User: Here is the target, the Yersinia pathogenicity island 2 effector protein SseE: MKFNSQHIEQYLLSKGCVIQSAFFENSTIKLGSEFLFDEYRVIYRIEQRELIICSLEISTEKNTPGNFLALFNFLHKLGKEIADILIVRMLVIDNIANQPLRLMRSRLIRVLIAKGAFSKNIDGNDWLLFDVSTGK

And here is the starting minibinder: DDDEEFAEYFRLAKRFIKRLAKSPPSESKVNQAYHLLLYFKRKSSSPRRRKELRAFMRRLKKNSPFFFFSFSQ

A model of the two together, with the target as the first chain:
């Protein structure tokens, strides 16, 4: 798997983040790279100048909308600061079994769209995207 | 080797879907599995393998208590 990872790794290190390889289900199949941000374990890949967020896993039982928004702001700024990245994109999972969490995520997504995120259907799923190509 | 990676991934994917019937996985594991299926679908030049990967993607969605958020609704 080919990554244009030099600048993103420098940025993450400058913010005090530790970067590791991430693997699927204790296998040798590599998902991408991972780092910790607040309560989140973030797994990402870079493909064709896109920063693809493959997983967001909370490292504690506590999950708040403020922590989620802070992570999005961090990822957005990361994307804007790295010249090699034009788009930051993620696939959001909705938890039907937890209605309060589902409603909270819906509100948060609407806030992110108001801040410039947009949705696009790619291969049958709606993705949340941030265009960070201005000035690049 | 493309064939060997697909065989290993398909074995893992089948095991993962079987576990969904017994104990639902975390949100992050469903997301991770789905991103791997997308990755392999993009890398595959075989119409047969792309069809198989689409079928696994549908099974993953059907057997999960989670689904991917739809912005159009």
């Amino acid at each position: 798997m080919k990554f244009n990872s030099q600048h993103i790794e420098q940025y993450l290190l400058s913010k005090g983040c530790v970067i590791q390889s991430a693997f699927f289900e204790n296998s040798t199949i590599k998902l991408g790279s991972e780092f910790l941000f607040d309560e989140y374990r973030v797994i990402y890949r870079i493909e064709q100048r896109e920063l693809i967020i493959c997983s967001l896993e909370i490292s504690t039982e506590k999950n708040t909308p403020g922590n989620f928004l802070a992570l999005f702001n961090f990822l957005h700024k990361l994307g804007k600061e790295i010249a090699d990245i034009l788009i930051v994109r993620m696939l959001v999972i909705d938890n039907i079994a937890n209605q309060p969490l589902r409603l909270m995520r819906s509100r948060l997504i609407r806030v992110l769209i108001a801040k410039g995120a947009f949705s696009k259907n790619i291969d049958g799923n709606d993705w949340l995207l941030f265009d960070v190509s201005t000035g690049k | 080797d493309d064939d060997e990676e697909f065989a290993e991934y398909f074995r893992l994917a089948k095991r993962f879907i079987k576990r969904l019937a017994k104990s639902p996985p975390s949100e992050s594991k469903v997301n991770q599995a789905y991103h791997l299926l997308l990755y392999f679908k993009r890398k595959s030049s075989s119409p047969r393998r792309r069809k198989e990967l689409r079928a696994f993607m549908r099974r993953l969605k059907k057997n999960s208590p989670f689904f991917f958020f739809s912005f159009s609704q």

Where do they meet?

Reply: The binder's second helix lies across the target's strands, around Ser55, Leu91 and Trp127. Its first helix meets the target loop carrying Phe24 and Ile29, and its C-terminal loop pairs with the backbone of target Val92 and Asp94. The structures and changes in binding described here are all computed, not measured.

User: What does L38F, in the second helix, do in the first round?

Reply: Predicted affinity is about the same, so the start remains the running best. Leucine rests on target Trp127, and phenylalanine keeps that contact while also reaching Asn125. The larger side chain apparently fits without adding much.

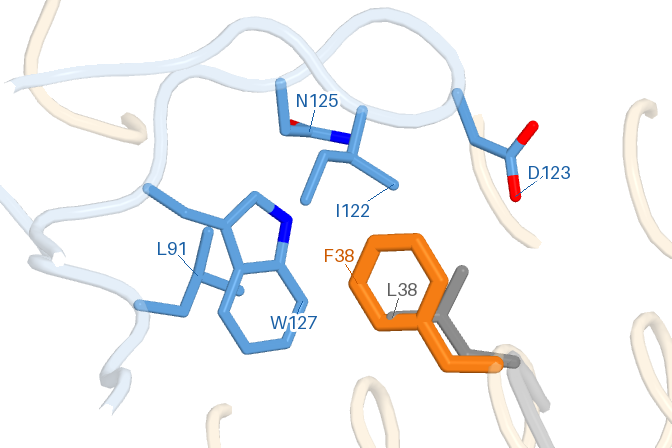
L38F beside target Asn125 and Trp127, with the old side chain gray, the new one orange and target residues blue. Throughout, dashed lines are the polar contacts of just the one model drawn; some don't hold up in repeat predictions, and the text doesn't count them.

User: And Q32L, in the same helix?

Reply: It is predicted to diminish binding sharply and is dropped. Glutamine fits against target Leu31, Ile43 and Ser55, hydrogen bonding to the serine. Leucine's side chain cannot make that bond, a plausible cause, though the mutant cannot be placed reliably on the target.

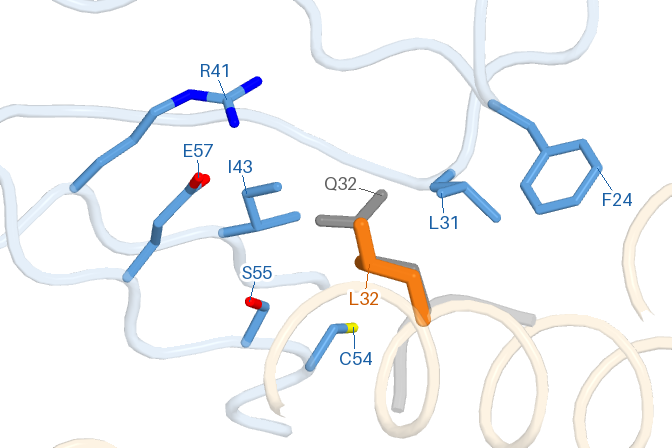
Q32L among target Leu31, Ile43, Ser55 and Glu57.

User: What about nearby V30I?

Reply: Predicted binding holds steady, and valine stays. It has no consistent target contact, whereas the longer isoleucine reaches target Ile93, to no evident benefit.

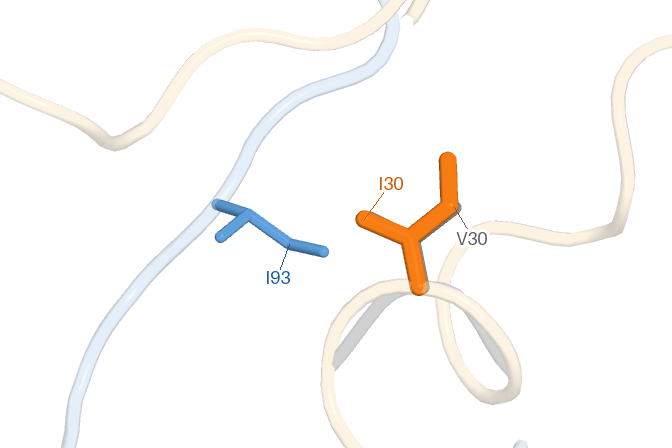
V30I next to target Ile93.

User: And V30R?

Reply: Predicted affinity is lower, so it is discarded. No dependable bound arrangement emerges to explain why. Since valine and isoleucine both serve, a long, charged side chain may be unwelcome near the target's hydrophobic Ile93.

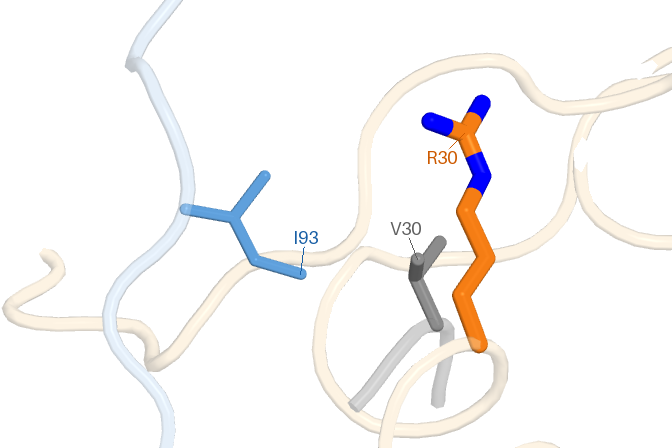
V30R with target Ile93.

User: What happens with K41R in the second helix and F67K in the C-terminal loop together?

Reply: The pair is predicted to boost binding and gives the new running best. Binder Arg41 keeps lysine's salt bridge to target Asp123. Binder Lys67 keeps the backbone hydrogen bond to target Asp94, though here it lacks phenylalanine's contact with Ile96. Arginine may engage the carboxylate better, or lysine may suit a partly exposed position, but neither mutation can be credited alone.

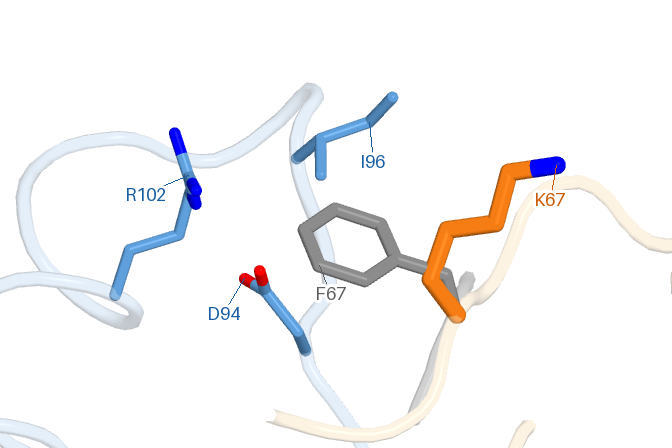
F67K near target Asp94, Ile96 and Arg102.

User: How does E8K, in the first helix, fare?

Reply: It leaves predicted affinity essentially unchanged and is not kept. Both side chains lie against target Ile29, and lysine adds a hydrogen bond to Thr28. Either charge seems acceptable.

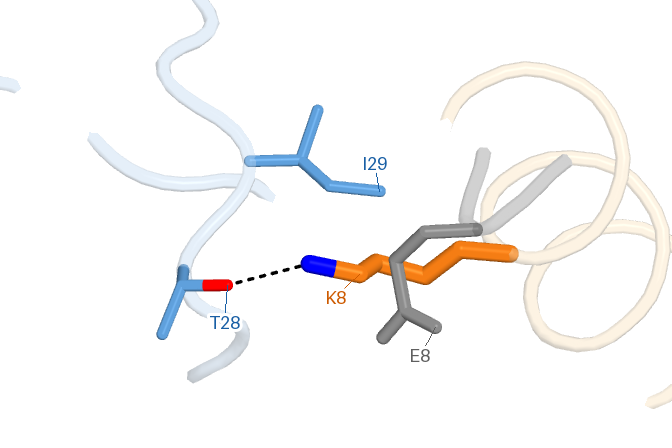
E8K beside target Thr28 and Ile29.

User: What about P65R, in the C-terminal loop?

Reply: This mutation is predicted to diminish binding, so proline stays. Proline has no steady target contact, and arginine only grazes target Asn95, Ile96 and Ala97. The binder shifts, gaining contacts with target Phe24 and Ser27 but losing others, including the salt bridge from its Arg19 to target Glu25. Proline's rigidity may help position the loop.

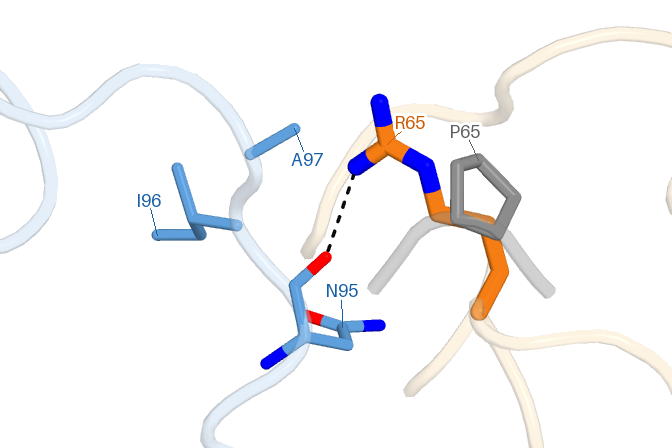
P65R near target Asn95, Ile96 and Ala97.

User: And M57E, in the third helix?

Reply: Predicted affinity is higher, and the mutation joins the running best. Methionine has no stable partner on the target, while glutamate just brushes target Asn125. Elsewhere, binder Leu12 gains contact with target Ser27, and binder Phe16 and Lys29 with target Glu25. The local contact explains little, so the benefit may be indirect.

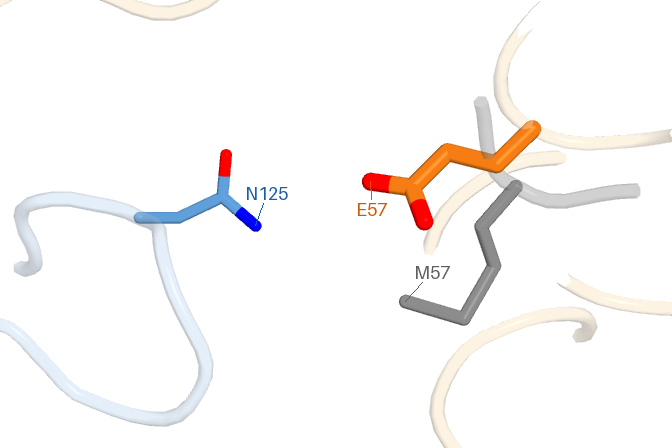
M57E beside target Asn125.

User: What comes of combining L12I in the first helix with K61P in the third?

Reply: Predicted affinity is far lower, and both are dropped. Isoleucine retains leucine's contacts with target Phe24, Ser27 and Ile29, while proline loses lysine's light touch on Asn125. The binder moves, gaining a salt bridge to target Glu25 but losing some packing against Ile29, Leu91 and Ile93. Proline disrupting the helix is a reasonable suspicion, although this round cannot separate the mutations.

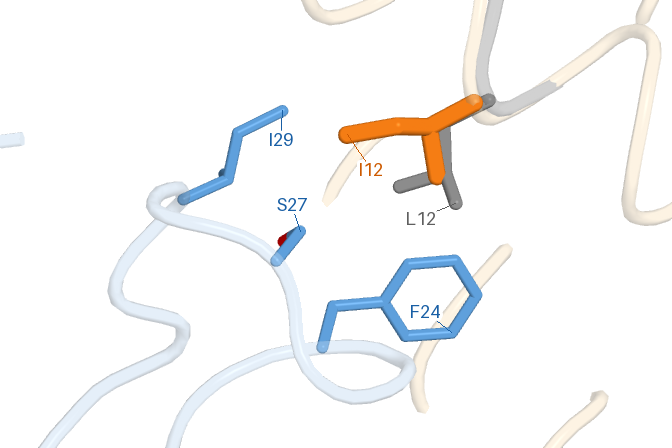
L12I against target Phe24, Ser27 and Ile29.

User: What does F66Y do in the C-terminal loop?

Reply: It makes no clear difference to predicted binding and is set aside. Either ring lies against target Ile93 and Asn95, so the added hydroxyl appears merely tolerated.

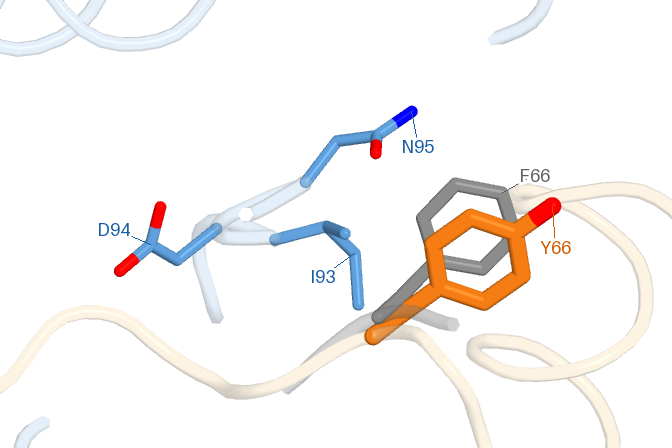
F66Y by target Ile93, Asp94 and Asn95.

User: And F69Y, further along?

Reply: Predicted affinity stays level, so phenylalanine remains. Tyrosine preserves the backbone hydrogen bond to target Val92 and the packing against Val92, Asp94 and Ile109. It loses contact with target Ser106 at no apparent cost.

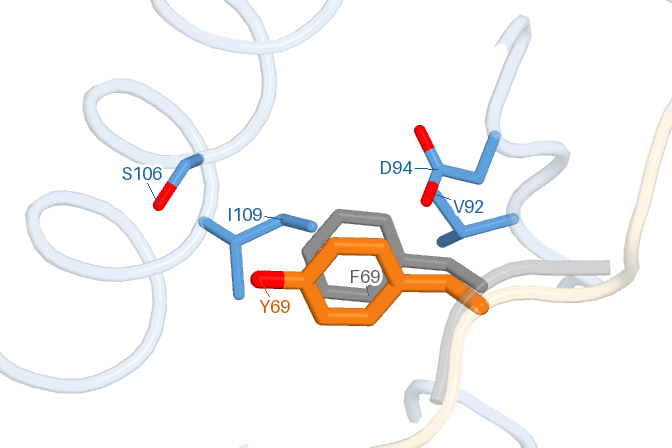
F69Y among target Val92, Asp94, Ser106 and Ile109.

User: How about F66S?

Reply: Serine is predicted to diminish binding and is rejected. The ring's contacts with target Ile93 and Asn95 vanish. Binder Lys67 also loses its backbone bond to target Asp94, and binder Phe68 comes away from target Leu91 and Ile93. Given that tyrosine is tolerated, a ring here probably holds this stretch of loop in place.

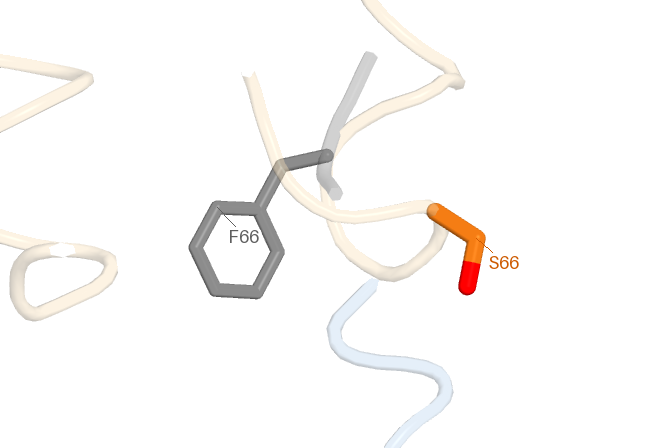
F66S, with the old binder laid onto the new pose and no target residue close enough to draw.

User: What about its neighbor, K67N?

Reply: Predicted binding is much the same, and lysine stays. Both residues touch target Ile96 and hydrogen bond to Asp94. That bond joins the two backbones, which may explain why different side chains serve.

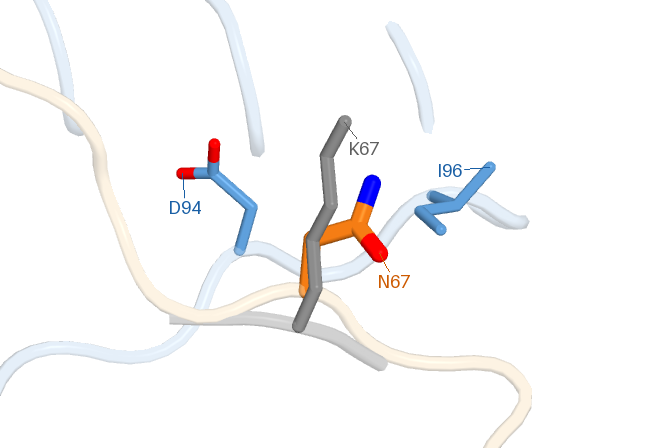
K67N alongside target Asp94 and Ile96.

User: Back in the second helix, what does Y34F do?

Reply: No real change in affinity is predicted, so the running best stands. Tyrosine sits against target Leu91 and Asn125 and hydrogen bonds to the latter, while phenylalanine only skims Asn125. Binder Ser70 and Ser72 gain hydrogen bonds to target Asp126. Either these compensate, or tyrosine's contacts contribute little.

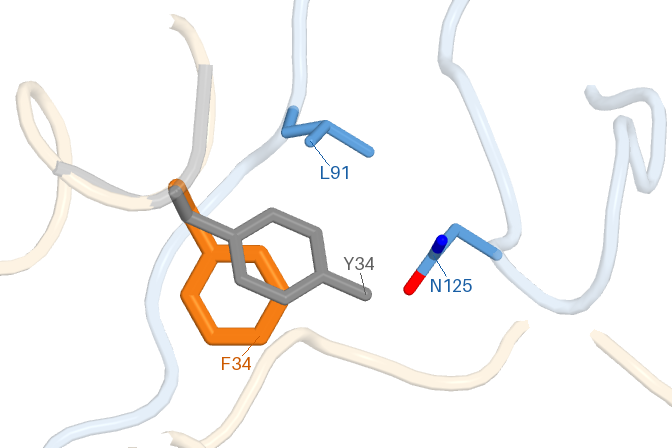
Y34F near target Leu91 and Asn125.

User: And Y34L?

Reply: Leucine is predicted to boost binding and is carried forward. It keeps the contact with target Leu91 and gives up Asn125. Meanwhile, binder His35 gains a hydrogen bond to the backbone of target Cys54, and binder Arg50 a salt bridge to target Asp123. Since removing the hydroxyl alone is neutral, a smaller, aliphatic side chain may let the helix settle better than either ring does.

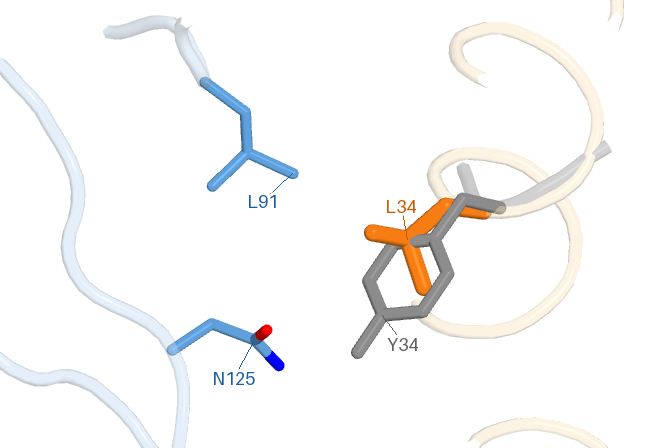
Y34L with target Leu91 and Asn125.

User: What does E8K do on this running best?

Reply: Predicted affinity hardly moves, and glutamate is retained. Here both residues hydrogen bond to target Thr28, but lysine loses the contact with Ile29. The position again seems indifferent to charge.

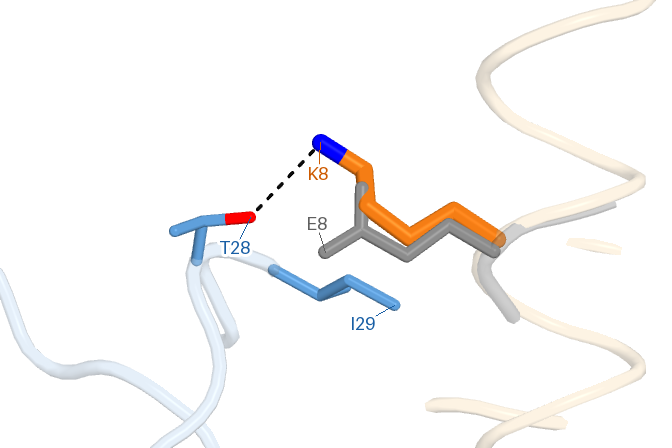
E8K near target Thr28 and Ile29.

User: What happens with F68A, in the C-terminal loop?

Reply: Predicted affinity is lower, so it is not adopted. Phenylalanine covers target Leu91 and Ile93, whereas alanine scarcely reaches Val92, Ile93 and Asn125. A new backbone hydrogen bond between binder Pro65 and target Ile96 apparently cannot replace the lost hydrophobic packing.

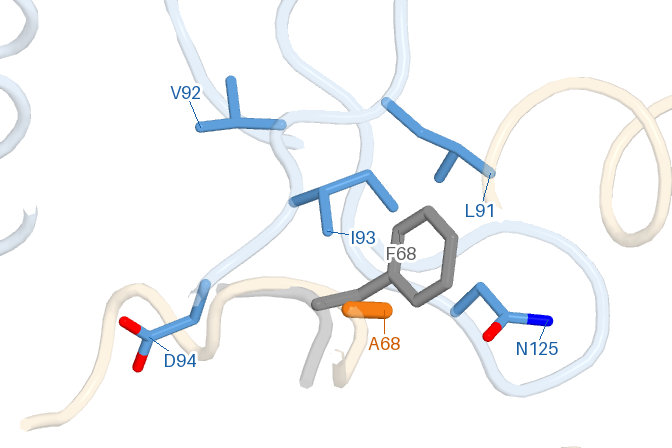
F68A near target Leu91, Val92, Ile93 and Asn125.

User: And A33M, in the second helix?

Reply: The predicted effect on binding is neutral, and alanine stays. Both residues contact target Phe24, and methionine's extra length finds no new partner.

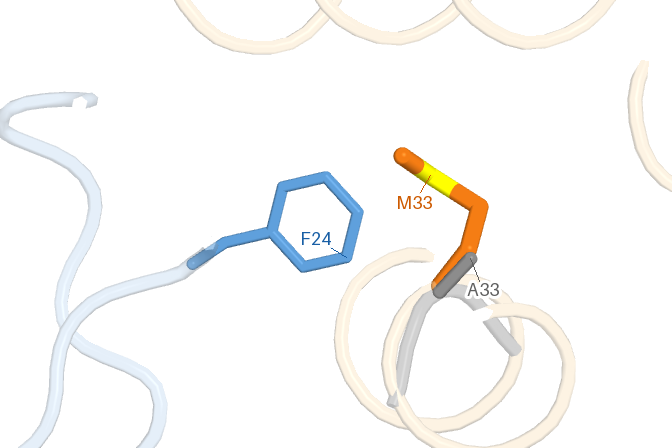
A33M beside target Phe24.

User: Which design comes out best overall?

Reply: The one carrying Y34L, K41R, M57E and F67K. Its predicted affinity is far higher than the starting design's, and its interface is modelled with confidence.

Its sequence is: DDDEEFAEYFRLAKRFIKRLAKSPPSESKVNQALHLLLYFRRKSSSPRRRKELRAFERRLKKNSPFKFFSFSQ

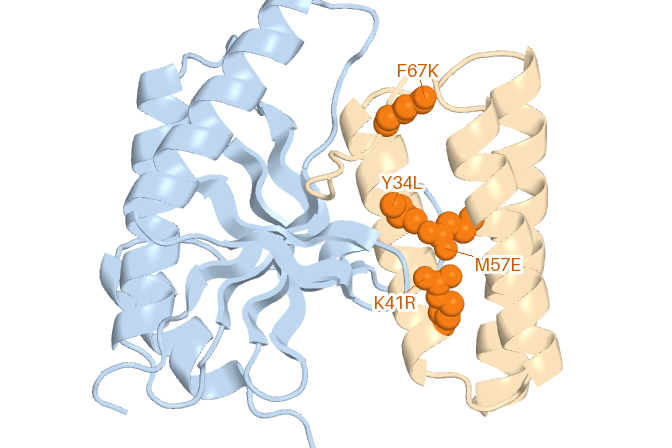
The whole final complex, with the target pale blue, the binder pale orange and side chains that differ from the start as orange spheres.

User: So what does this target want from a binder?

Reply: The predictions favor a central helix that combines hydrophobic packing with well-placed polar groups. Binder Gln32 hydrogen bonds to target Ser55 and Glu57, and binder His35 to the backbone of target Ile53 and Cys54. At binder position 34, leucine suits target Leu91 better than either ring tried. Binder Leu12 and Leu36 cover target Phe24 and Ile29.

They also favor a loop that pairs with the backbone of target Val92 and Asp94, supported by aromatic rings at binder positions 66 and 68 around target Ile93. Binder Phe69 and Phe71 extend that packing to target Ile109. Around the edge, binder Arg41, Arg50 and Arg54 meet target Asp123, and binder Glu57 and Lys61 hydrogen bond to target Asn125, although of these only Glu57 is tested alone.

The predictions argue against leucine at binder position 32, arginine at 30 or in place of Pro65, small side chains at 66 or 68 and, less certainly, proline in the third helix. Extra hydrophobic bulk at binder positions 30, 33 and 38 is tolerated but brings no predicted gain.